# Fitting an antibody to a bacterial polymer-forming cytoskeletal protein

A surface rich in small polar side chains gives an antibody little to bury, and each hydrogen bond made there must compete with water. This site, on a bacterial polymer-forming cytoskeletal protein, poses that problem with strands and loops of threonine, asparagine and glycine, interspersed with acidic groups and an aromatic ring. All structures and binding outcomes here come from computation, not measurement.

Target sequence, possibly a single domain: MRTVLLLGSIAWMALPLPAQVLTNNGAMLFLNTGATMVVNGDVQQQASGTLQLQPSTTLQVSGNVTITSGQLQLNGDAFMQVTGNMTVGPTATVDRAANGTLEVHGTFNNQGTVTNHGTVEVGPP

Starting antibody Fv: VH: EVQLVESGGGLVQPGGSLRLSCAASGFTYDDYTDHWVRQAPGKGLEWVASIYNGDGDTYYADSVKGRFTISADTSKNTAYLQMNSLRAEDTAVYYCARVDYSKDDVKFYWGQGTLVTVSS VL: DIQMTQSPSSLSASVGDRVTITCRASQSIYNYLAWYQQKPGKAPKLLIYSASRLESGVPSRFSGSRSGTDFTLTISSLQPEDFATYYCQQYLNFEWTFGQGTKVEIK

Here is the predicted structure of the unmutated complex.
Amino acid sequence: MRTVLLLGSIAWMALPLPAQVLTNNGAMLFLNTGATMVVNGDVQQQASGTLQLQPSTTLQVSGNVTITSGQLQLNGDAFMQVTGNMTVGPTATVDRAANGTLEVHGTFNNQGTVTNHGTVEVGPP
Amino acid sequence: EVQLVESGGGLVQPGGSLRLSCAASGFTYDDYTDHWVRQAPGKGLEWVASIYNGDGDTYYADSVKGRFTISADTSKNTAYLQMNSLRAEDTAVYYCARVDYSKDDVKFYWGQGTLVTVSS
Amino acid sequence: DIQMTQSPSSLSASVGDRVTITCRASQSIYNYLAWYQQKPGKAPKLLIYSASRLESGVPSRFSGSRSGTDFTLTISSLQPEDFATYYCQQYLNFEWTFGQGTKVEIK
Repeated sequence: MRTVLLLGSIAWMALPLPAQVLTNNGAMLFLNTGATMVVNGDVQQQASGTLQLQPSTTLQVSGNVTITSGQLQLNGDAFMQVTGNMTVGPTATVDRAANGTLEVHGTFNNQGTVTNHGTVEVGPP
Repeated sequence: EVQLVESGGGLVQPGGSLRLSCAASGFTYDDYTDHWVRQAPGKGLEWVASIYNGDGDTYYADSVKGRFTISADTSKNTAYLQMNSLRAEDTAVYYCARVDYSKDDVKFYWGQGTLVTVSS
Repeated sequence: DIQMTQSPSSLSASVGDRVTITCRASQSIYNYLAWYQQKPGKAPKLLIYSASRLESGVPSRFSGSRSGTDFTLTISSLQPEDFATYYCQQYLNFEWTFGQGTKVEIK
């Protein structure tokens, strides 16, 4: 398994490149708390990799997101926006914390498992 | 559950210094930020400074850069605000706040504030 | 810097009224927007986070919404305990910005 660390949020340094593809081929790829990442293109995840958004992170994808296998995790209040379509393959999982947000502006085609930890314990101390 | 208690406020002359403390008690978290927010009498809320425990990076409002320093001692679960070269416009109630980041949630905590008065 | 423009600066209302307060961010902050209630001599109390999520223990008459960079706090039927000052706050990053505040007064 390969792990790729991403830079923190530096919005003016997020220079767009024409038609890019971010491919996670089996690695543990995560965005550190408070980071913002903009992909001006597609995101592909394959080979049972993991894409993990720590709390208060943002991933904005202008193209399509394809998760052929492996896991997408949105922790805490993480925010992911997909302008295009999102496809989740039969062996892939999406694990979204109750306060995480996944906005898909196009079509969401889920053939895999989407797990919400949707119960927040509420009660007196 | 985290409780935040600020201390160190008081009366100080212009040009003086104070150090504020924000002691957190309760469950120890791995991933959090500490913030100082101030409120001048009759005015709104103004963010002052932040520190992220993950990398120790610090952030400051322009109005305090070069004069104030935020720091933390994670072993004591305490954040500090060192305030130097104080001015009358620094007179305010200073609140600390903590944001706790977990896999499942984000939680906001606020202290009750400590008064800093900068007056001749 | 991300600027939060809050309006109105004050309003007068009667118990039972529907009250709407708005904030506009100077750039996209996605849904990283909180609303606070503050009464004199007290710390701010969190009402809403992630633009529309109600904090535990907050009455359901409070709601938040987002449209682009415009954010709205709504009190559906104002109660006597709701007379206070309200602030929006962006937390996209660790450099927080607050709106100027809206004082809600009894008419």

Numbering runs sequentially along each chain, without an antibody numbering scheme. Antibody residues are marked heavy or light, and all others belong to the target. Each candidate is built on the working design, the best so far, and compared with it.

## 1. Heavy D105T, light L92W and light F94L

Heavy Asp105, in CDR-H3, hydrogen-bonds to Asn99. In CDR-L3, light Leu92 grazes Gly34, Thr36 and Thr58, while light Phe94 rests on Gly34. By the model's reckoning, this variant is a far weaker binder than the working design.

No reliable pose emerges, so the new contacts are unknown and the loss cannot be assigned to any one mutation. The starting sequence remains the working design.

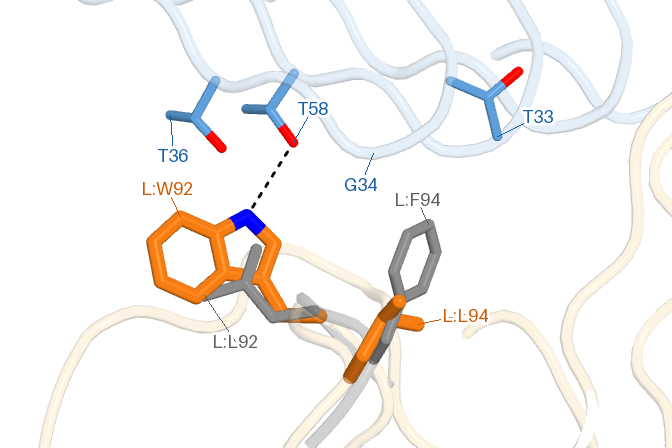
Light L92W and F94L beside Thr33, Gly34, Thr36 and Thr58, with old side chains gray, new ones orange and target residues blue. These views use one predicted model apiece and draw its polar contacts as dashes; the text counts only contacts that most of the models share.

## 2. Light Y30F

Light Tyr30, in CDR-L1, lies against Thr58, Gln60 and Phe79 and hydrogen-bonds to Gln60. The binder with Y30F is predicted to underperform the working design.

Its placement on the target is uncertain. Only the hydroxyl is removed, which suggests that a polar tip helps seat the ring on this partly polar patch. The tyrosine stays.

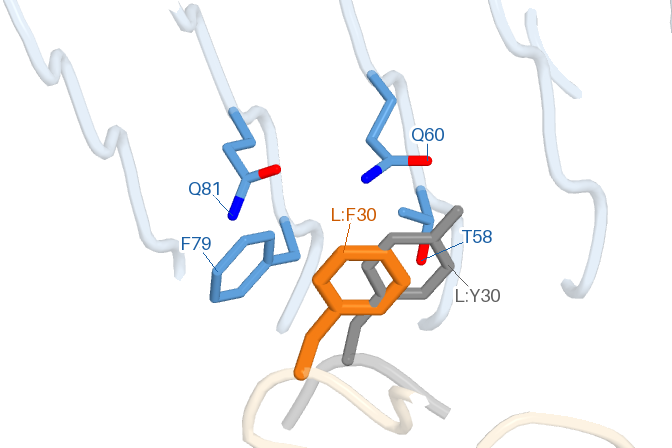
Light Y30F with Thr58, Gln60, Phe79 and Gln81.

## 3. Light Y32R

Light Tyr32, also in CDR-L1, packs against Ser56 and Phe79, hydrogen-bonding to Thr58 and to the backbone of Thr57 and Phe79. Incorporating Y32R is expected to boost affinity.

The arginine keeps the Ser56 packing and the Thr57 backbone bond. It leaves Phe79 for Asp77, adding packing, a backbone hydrogen bond and a salt bridge there. Elsewhere, light Arg53 gains a bond to Asn99 and light Asn31 loses one to Thr101. Pairing a positive charge with the Asp77 carboxylate probably drives the gain. Y32R enters the working design.

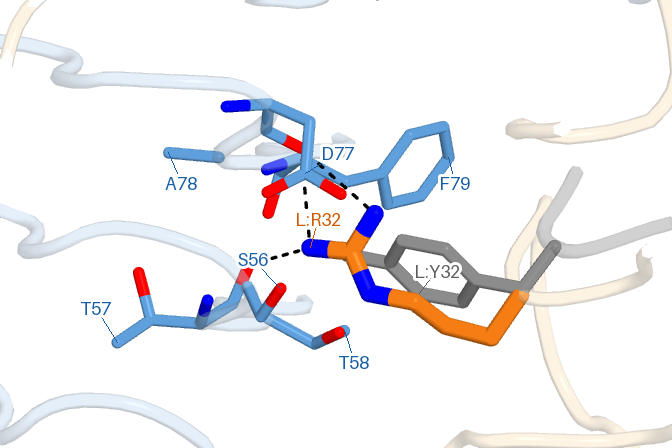
Light Y32R with Ser56, Thr57, Thr58, Asp77, Ala78 and Phe79.

## 4. Light F94L

Light Phe94 now covers both Thr33 and Gly34. In the model, the F94L variant is a weaker binder than the working design.

Leucine finds no lasting contact. Heavy Tyr52 also comes off Thr33 and contacts with Gly76 and Asp77 thin out, despite new hydrogen bonds from light Arg32 and light Arg53. Glycine leaves the backbone exposed, and a flat ring probably covers it better than a shorter, branched side chain. The phenylalanine stays.

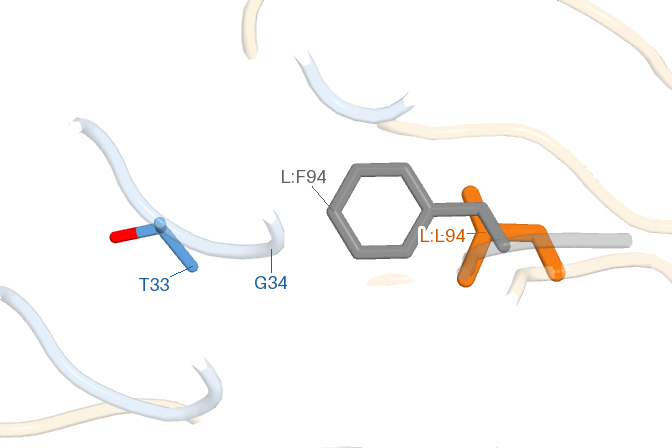
Light F94L with Thr33 and Gly34.

## 5. Heavy D104E, heavy D105N and light S50G

Heavy Asp104 skims Gly76 and the stretch from Ala97 to Asn99, heavy Asp105 bonds to Asn99, and light Ser50 in CDR-L2 brushes Asp77. The binder with these mutations is predicted to roughly match the working design.

Heavy Glu104 remains peripheral, heavy Asn105 keeps the Asn99 bond, and light Gly50 makes no steady contact. Light Arg53 shifts its hydrogen bond from Asn99 to Thr101. A neutral amide evidently can partner Asn99, although offsetting effects among the mutations remain possible. None is kept.

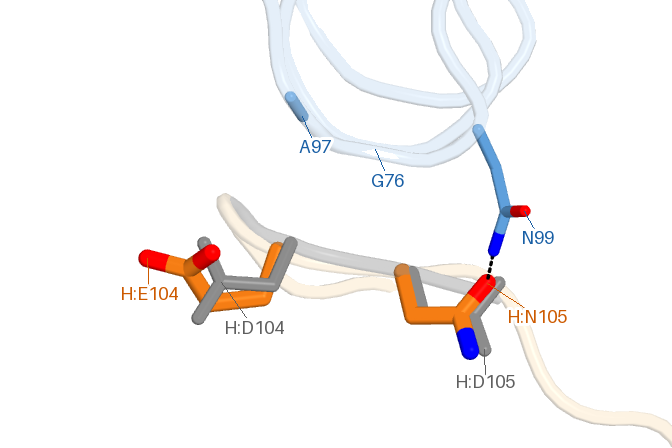
Heavy D104E and D105N with Gly76, Ala97 and Asn99.

## 6. Heavy D104P

Heavy Asp104 has only glancing contact with the target, but its neighbours heavy Ser102 and heavy Lys103 bond to Gly76, backbone to backbone. Incorporating D104P is expected to reduce affinity.

Proline still skims Gly76 and Asn99, but those backbone bonds vanish, along with the packing of heavy Lys103 on Asn75. The proline ring restricts the main chain and probably pulls CDR-H3 out of register. The mutation is dropped.

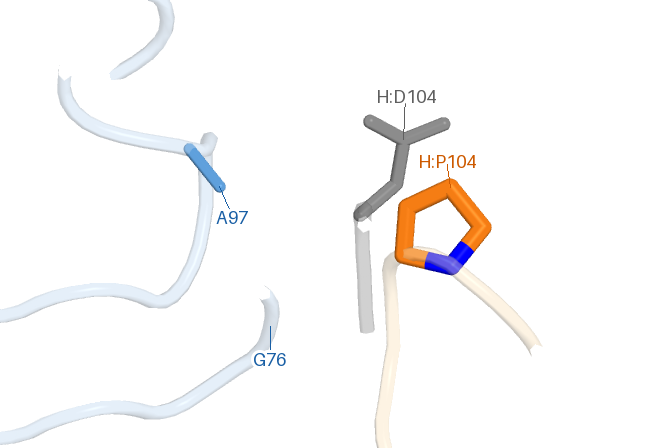
Heavy D104P with Gly76 and Ala97.

## 7. Light N31Y

Light Asn31, in CDR-L1, sits against Phe79. The N31Y variant is computed to be a weaker binder than the working design.

Tyrosine packs on Phe79 and Thr101 and hydrogen-bonds to Glu103 and Glu121, while light Arg32 loses its packing on Asp77. These contacts do not readily explain the decline. Fitting a large ring or stripping water from the carboxylates may cost more than the new bonds return. Light Asn31 stays.

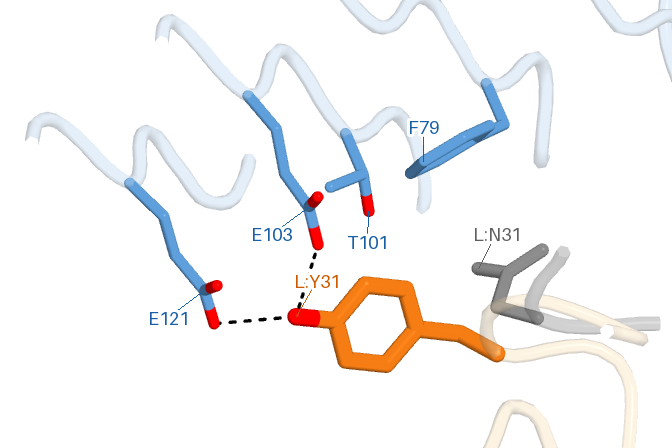
Light N31Y with Phe79, Thr101, Glu103 and Glu121.

## 8. Light R53Y

Light Arg53, in CDR-L2, both packs against Asn99 and hydrogen-bonds to it. The binder with R53Y is modelled as about level with the working design.

Tyrosine keeps the packing and bonds to Thr101 and the Gly100 backbone. Heavy Ser102 loses its Gly76 bond, and light Arg32 its Asp77 packing. Gains and losses seem to balance, suggesting that a long polar side chain can serve here without a charge. The working design is unchanged.

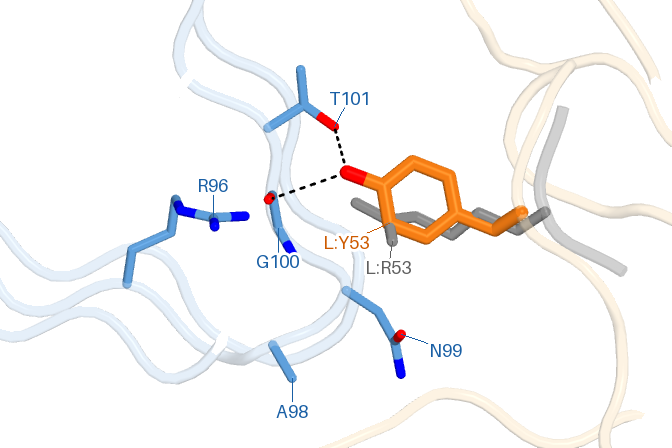
Light R53Y with Arg96, Ala98, Asn99, Gly100 and Thr101.

## 9. Light Y49Q

Light Tyr49, a framework residue, bonds to Asn99 in the starting complex but only grazes it in the working design. Incorporating Y49Q is predicted to boost affinity.

Glutamine makes just a faint contact with Asp77, so direct contacts do not account for the improvement. Replacing an underused ring with a flexible amide may let the surrounding loops settle. Y49Q is carried forward.

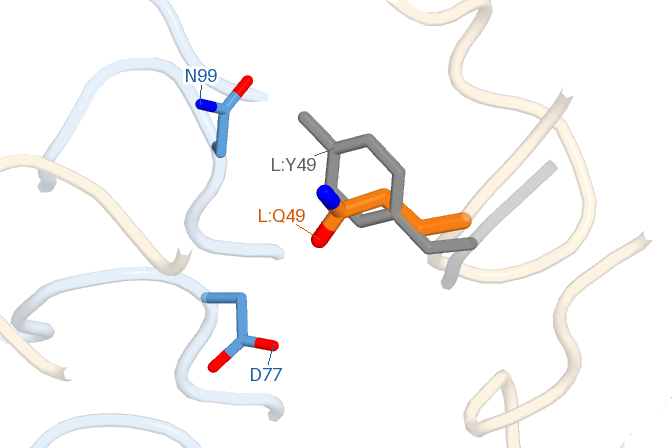
Light Y49Q with Asp77 and Asn99.

## 10. Light N31L, E55Q and Y91R

Light Asn31 rests on Phe79, light Glu55 in CDR-L2 has no persistent target contact, and light Tyr91 in CDR-L3 just reaches Asp77. By the model's reckoning, this variant is a stronger binder than the working design.

Light Leu31 packs on Phe79 and Thr101, and light Gln55 stays clear of the target. Light Arg91 hydrogen-bonds to Ser56 and forms a salt bridge with Asp77, while light Arg32 gives up its packing there. Added positive charge at Asp77, compact nonpolar cover for Phe79 and removal of a negative charge could each help, but their shares are unresolved. All three mutations join the working design.

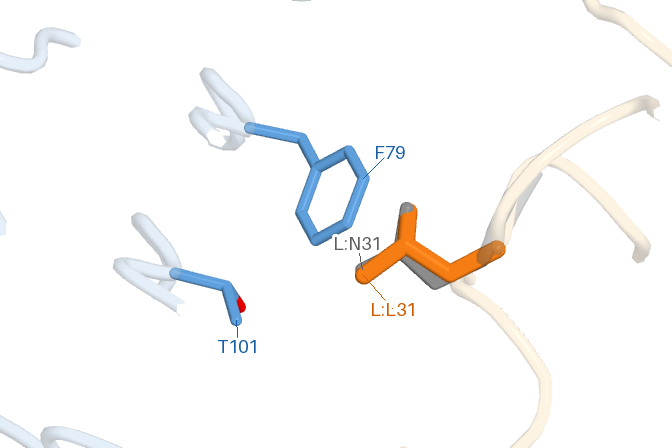
Light N31L with Phe79 and Thr101.

## 11. Heavy V106H, light R32T and light R53S

Heavy Val106 packs against Asp77, and light Arg53 engages Asn99. Light Arg32 lies on Ser56, forms its salt bridge with Asp77, and hydrogen-bonds to Thr58 and the backbone of Thr57 and Asp77. The binder with these mutations is predicted to underperform the working design by a wide margin.

The model cannot place it with confidence. Threonine and serine lack arginine's reach and charge, and histidine may crowd Asp77, but no single cause is isolated. All are discarded.

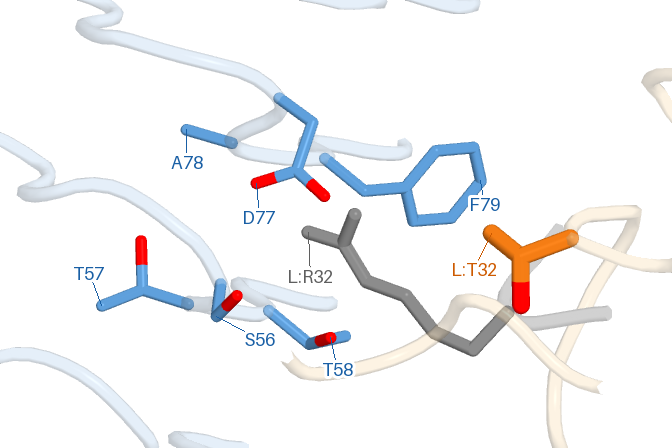
Light R32T with Ser56, Thr57, Thr58, Asp77, Ala78 and Phe79.

## 12. Heavy S102F

Heavy Ser102 now only brushes Pro55, Asn75 and Gly76. Incorporating S102F is expected to leave affinity about the same.

Phenylalanine merely grazes Pro55 and Gly76, apparently finding room but no pocket to fill. It is not kept.

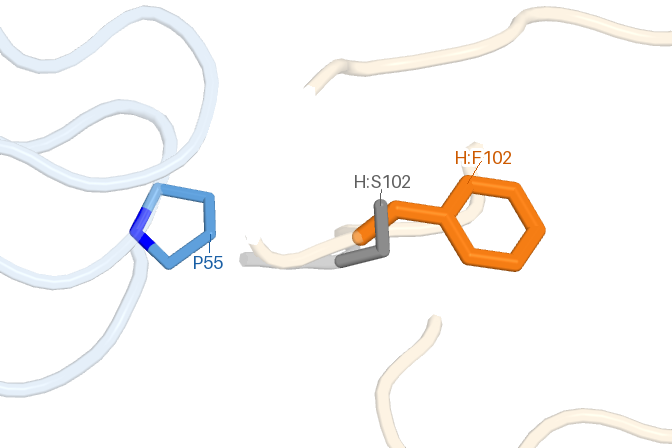
Heavy S102F with Pro55.

## 13. Heavy S102T

This mutation adds a methyl group to the same loosely engaged serine beside Pro55, Asn75 and Gly76. In the model, the S102T variant is about as good a binder as the working design.

Threonine restores the backbone hydrogen bond to Gly76 without evident benefit. Together with the previous candidate, this suggests that the side chain here matters little. The serine stays.

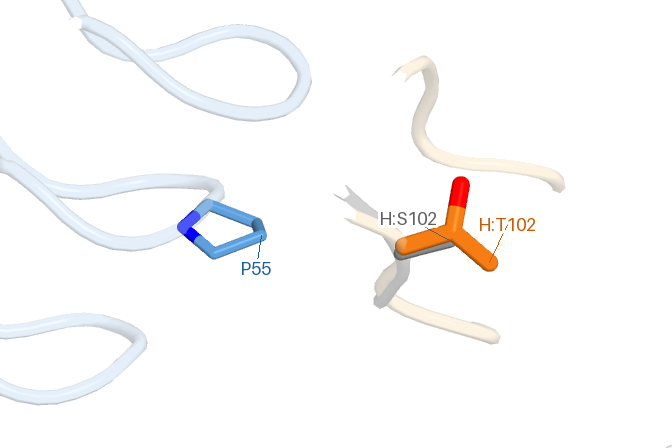
Heavy S102T with Pro55.

## 14. Heavy Y101L

Heavy Tyr101, in CDR-H3, spans Thr33, Pro55 and Ser56. The binder with Y101L is predicted to underperform the working design.

Leucine keeps Thr33 and Pro55 but no longer packs on Ser56, and heavy Asp31 loses its hydrogen bond to Thr33. The broad ring probably bridges these target loops in a way that leucine cannot. The tyrosine stays.

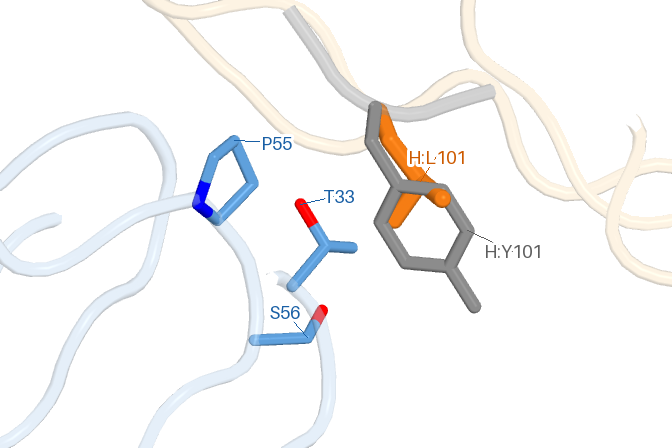
Heavy Y101L with Thr33, Pro55 and Ser56.

## The final design

The best design is candidate 10, which carries light N31L, Y32R, Y49Q, E55Q and Y91R with the heavy chain unchanged. Its interface is confidently modelled, and its predicted binding is far stronger than that of the starting antibody.

Final sequence: VH: EVQLVESGGGLVQPGGSLRLSCAASGFTYDDYTDHWVRQAPGKGLEWVASIYNGDGDTYYADSVKGRFTISADTSKNTAYLQMNSLRAEDTAVYYCARVDYSKDDVKFYWGQGTLVTVSS VL: DIQMTQSPSSLSASVGDRVTITCRASQSIYLRLAWYQQKPGKAPKLLIQSASRLQSGVPSRFSGSRSGTDFTLTISSLQPEDFATYYCQQRLNFEWTFGQGTKVEIK

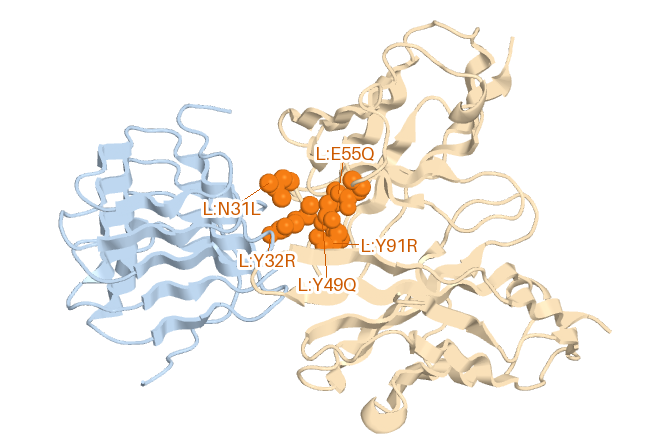
The final complex, with the target pale blue, the antibody pale orange and side chains that differ from the start as orange spheres.

## What this target wants

The predictions favor long, positively charged side chains around Asp77 and Ser56. Arginine at light 32 has direct support, while arginine at light 91 and leucine at light 31, over Phe79, are supported only within a combined change. Glutamine is preferred to tyrosine at light 49.

They also favor aromatic rings on the flanking patches: heavy Tyr101 across Thr33, Pro55 and Ser56, light Phe94 over Thr33 and Gly34, and light Tyr30 on Thr58, Gln60 and Phe79. That last tyrosine is preferred to phenylalanine, although its Gln60 hydrogen bond is absent from the final model.

Heavy Lys103 holds the Gly76 backbone, heavy Val106 packs on Asp77, and light Arg66 pairs with Glu103. Asn99 accepts varied polar partners at heavy 105 and light 53, and heavy 102 tolerates both small and large side chains.

The predictions argue against leucine at heavy 101 or light 94, proline at heavy 104, tyrosine at light 31, and shortening light Arg32 and light Arg53 together with histidine at heavy 106. On this surface, extra hydrogen bonds alone are a poor guide to predicted affinity.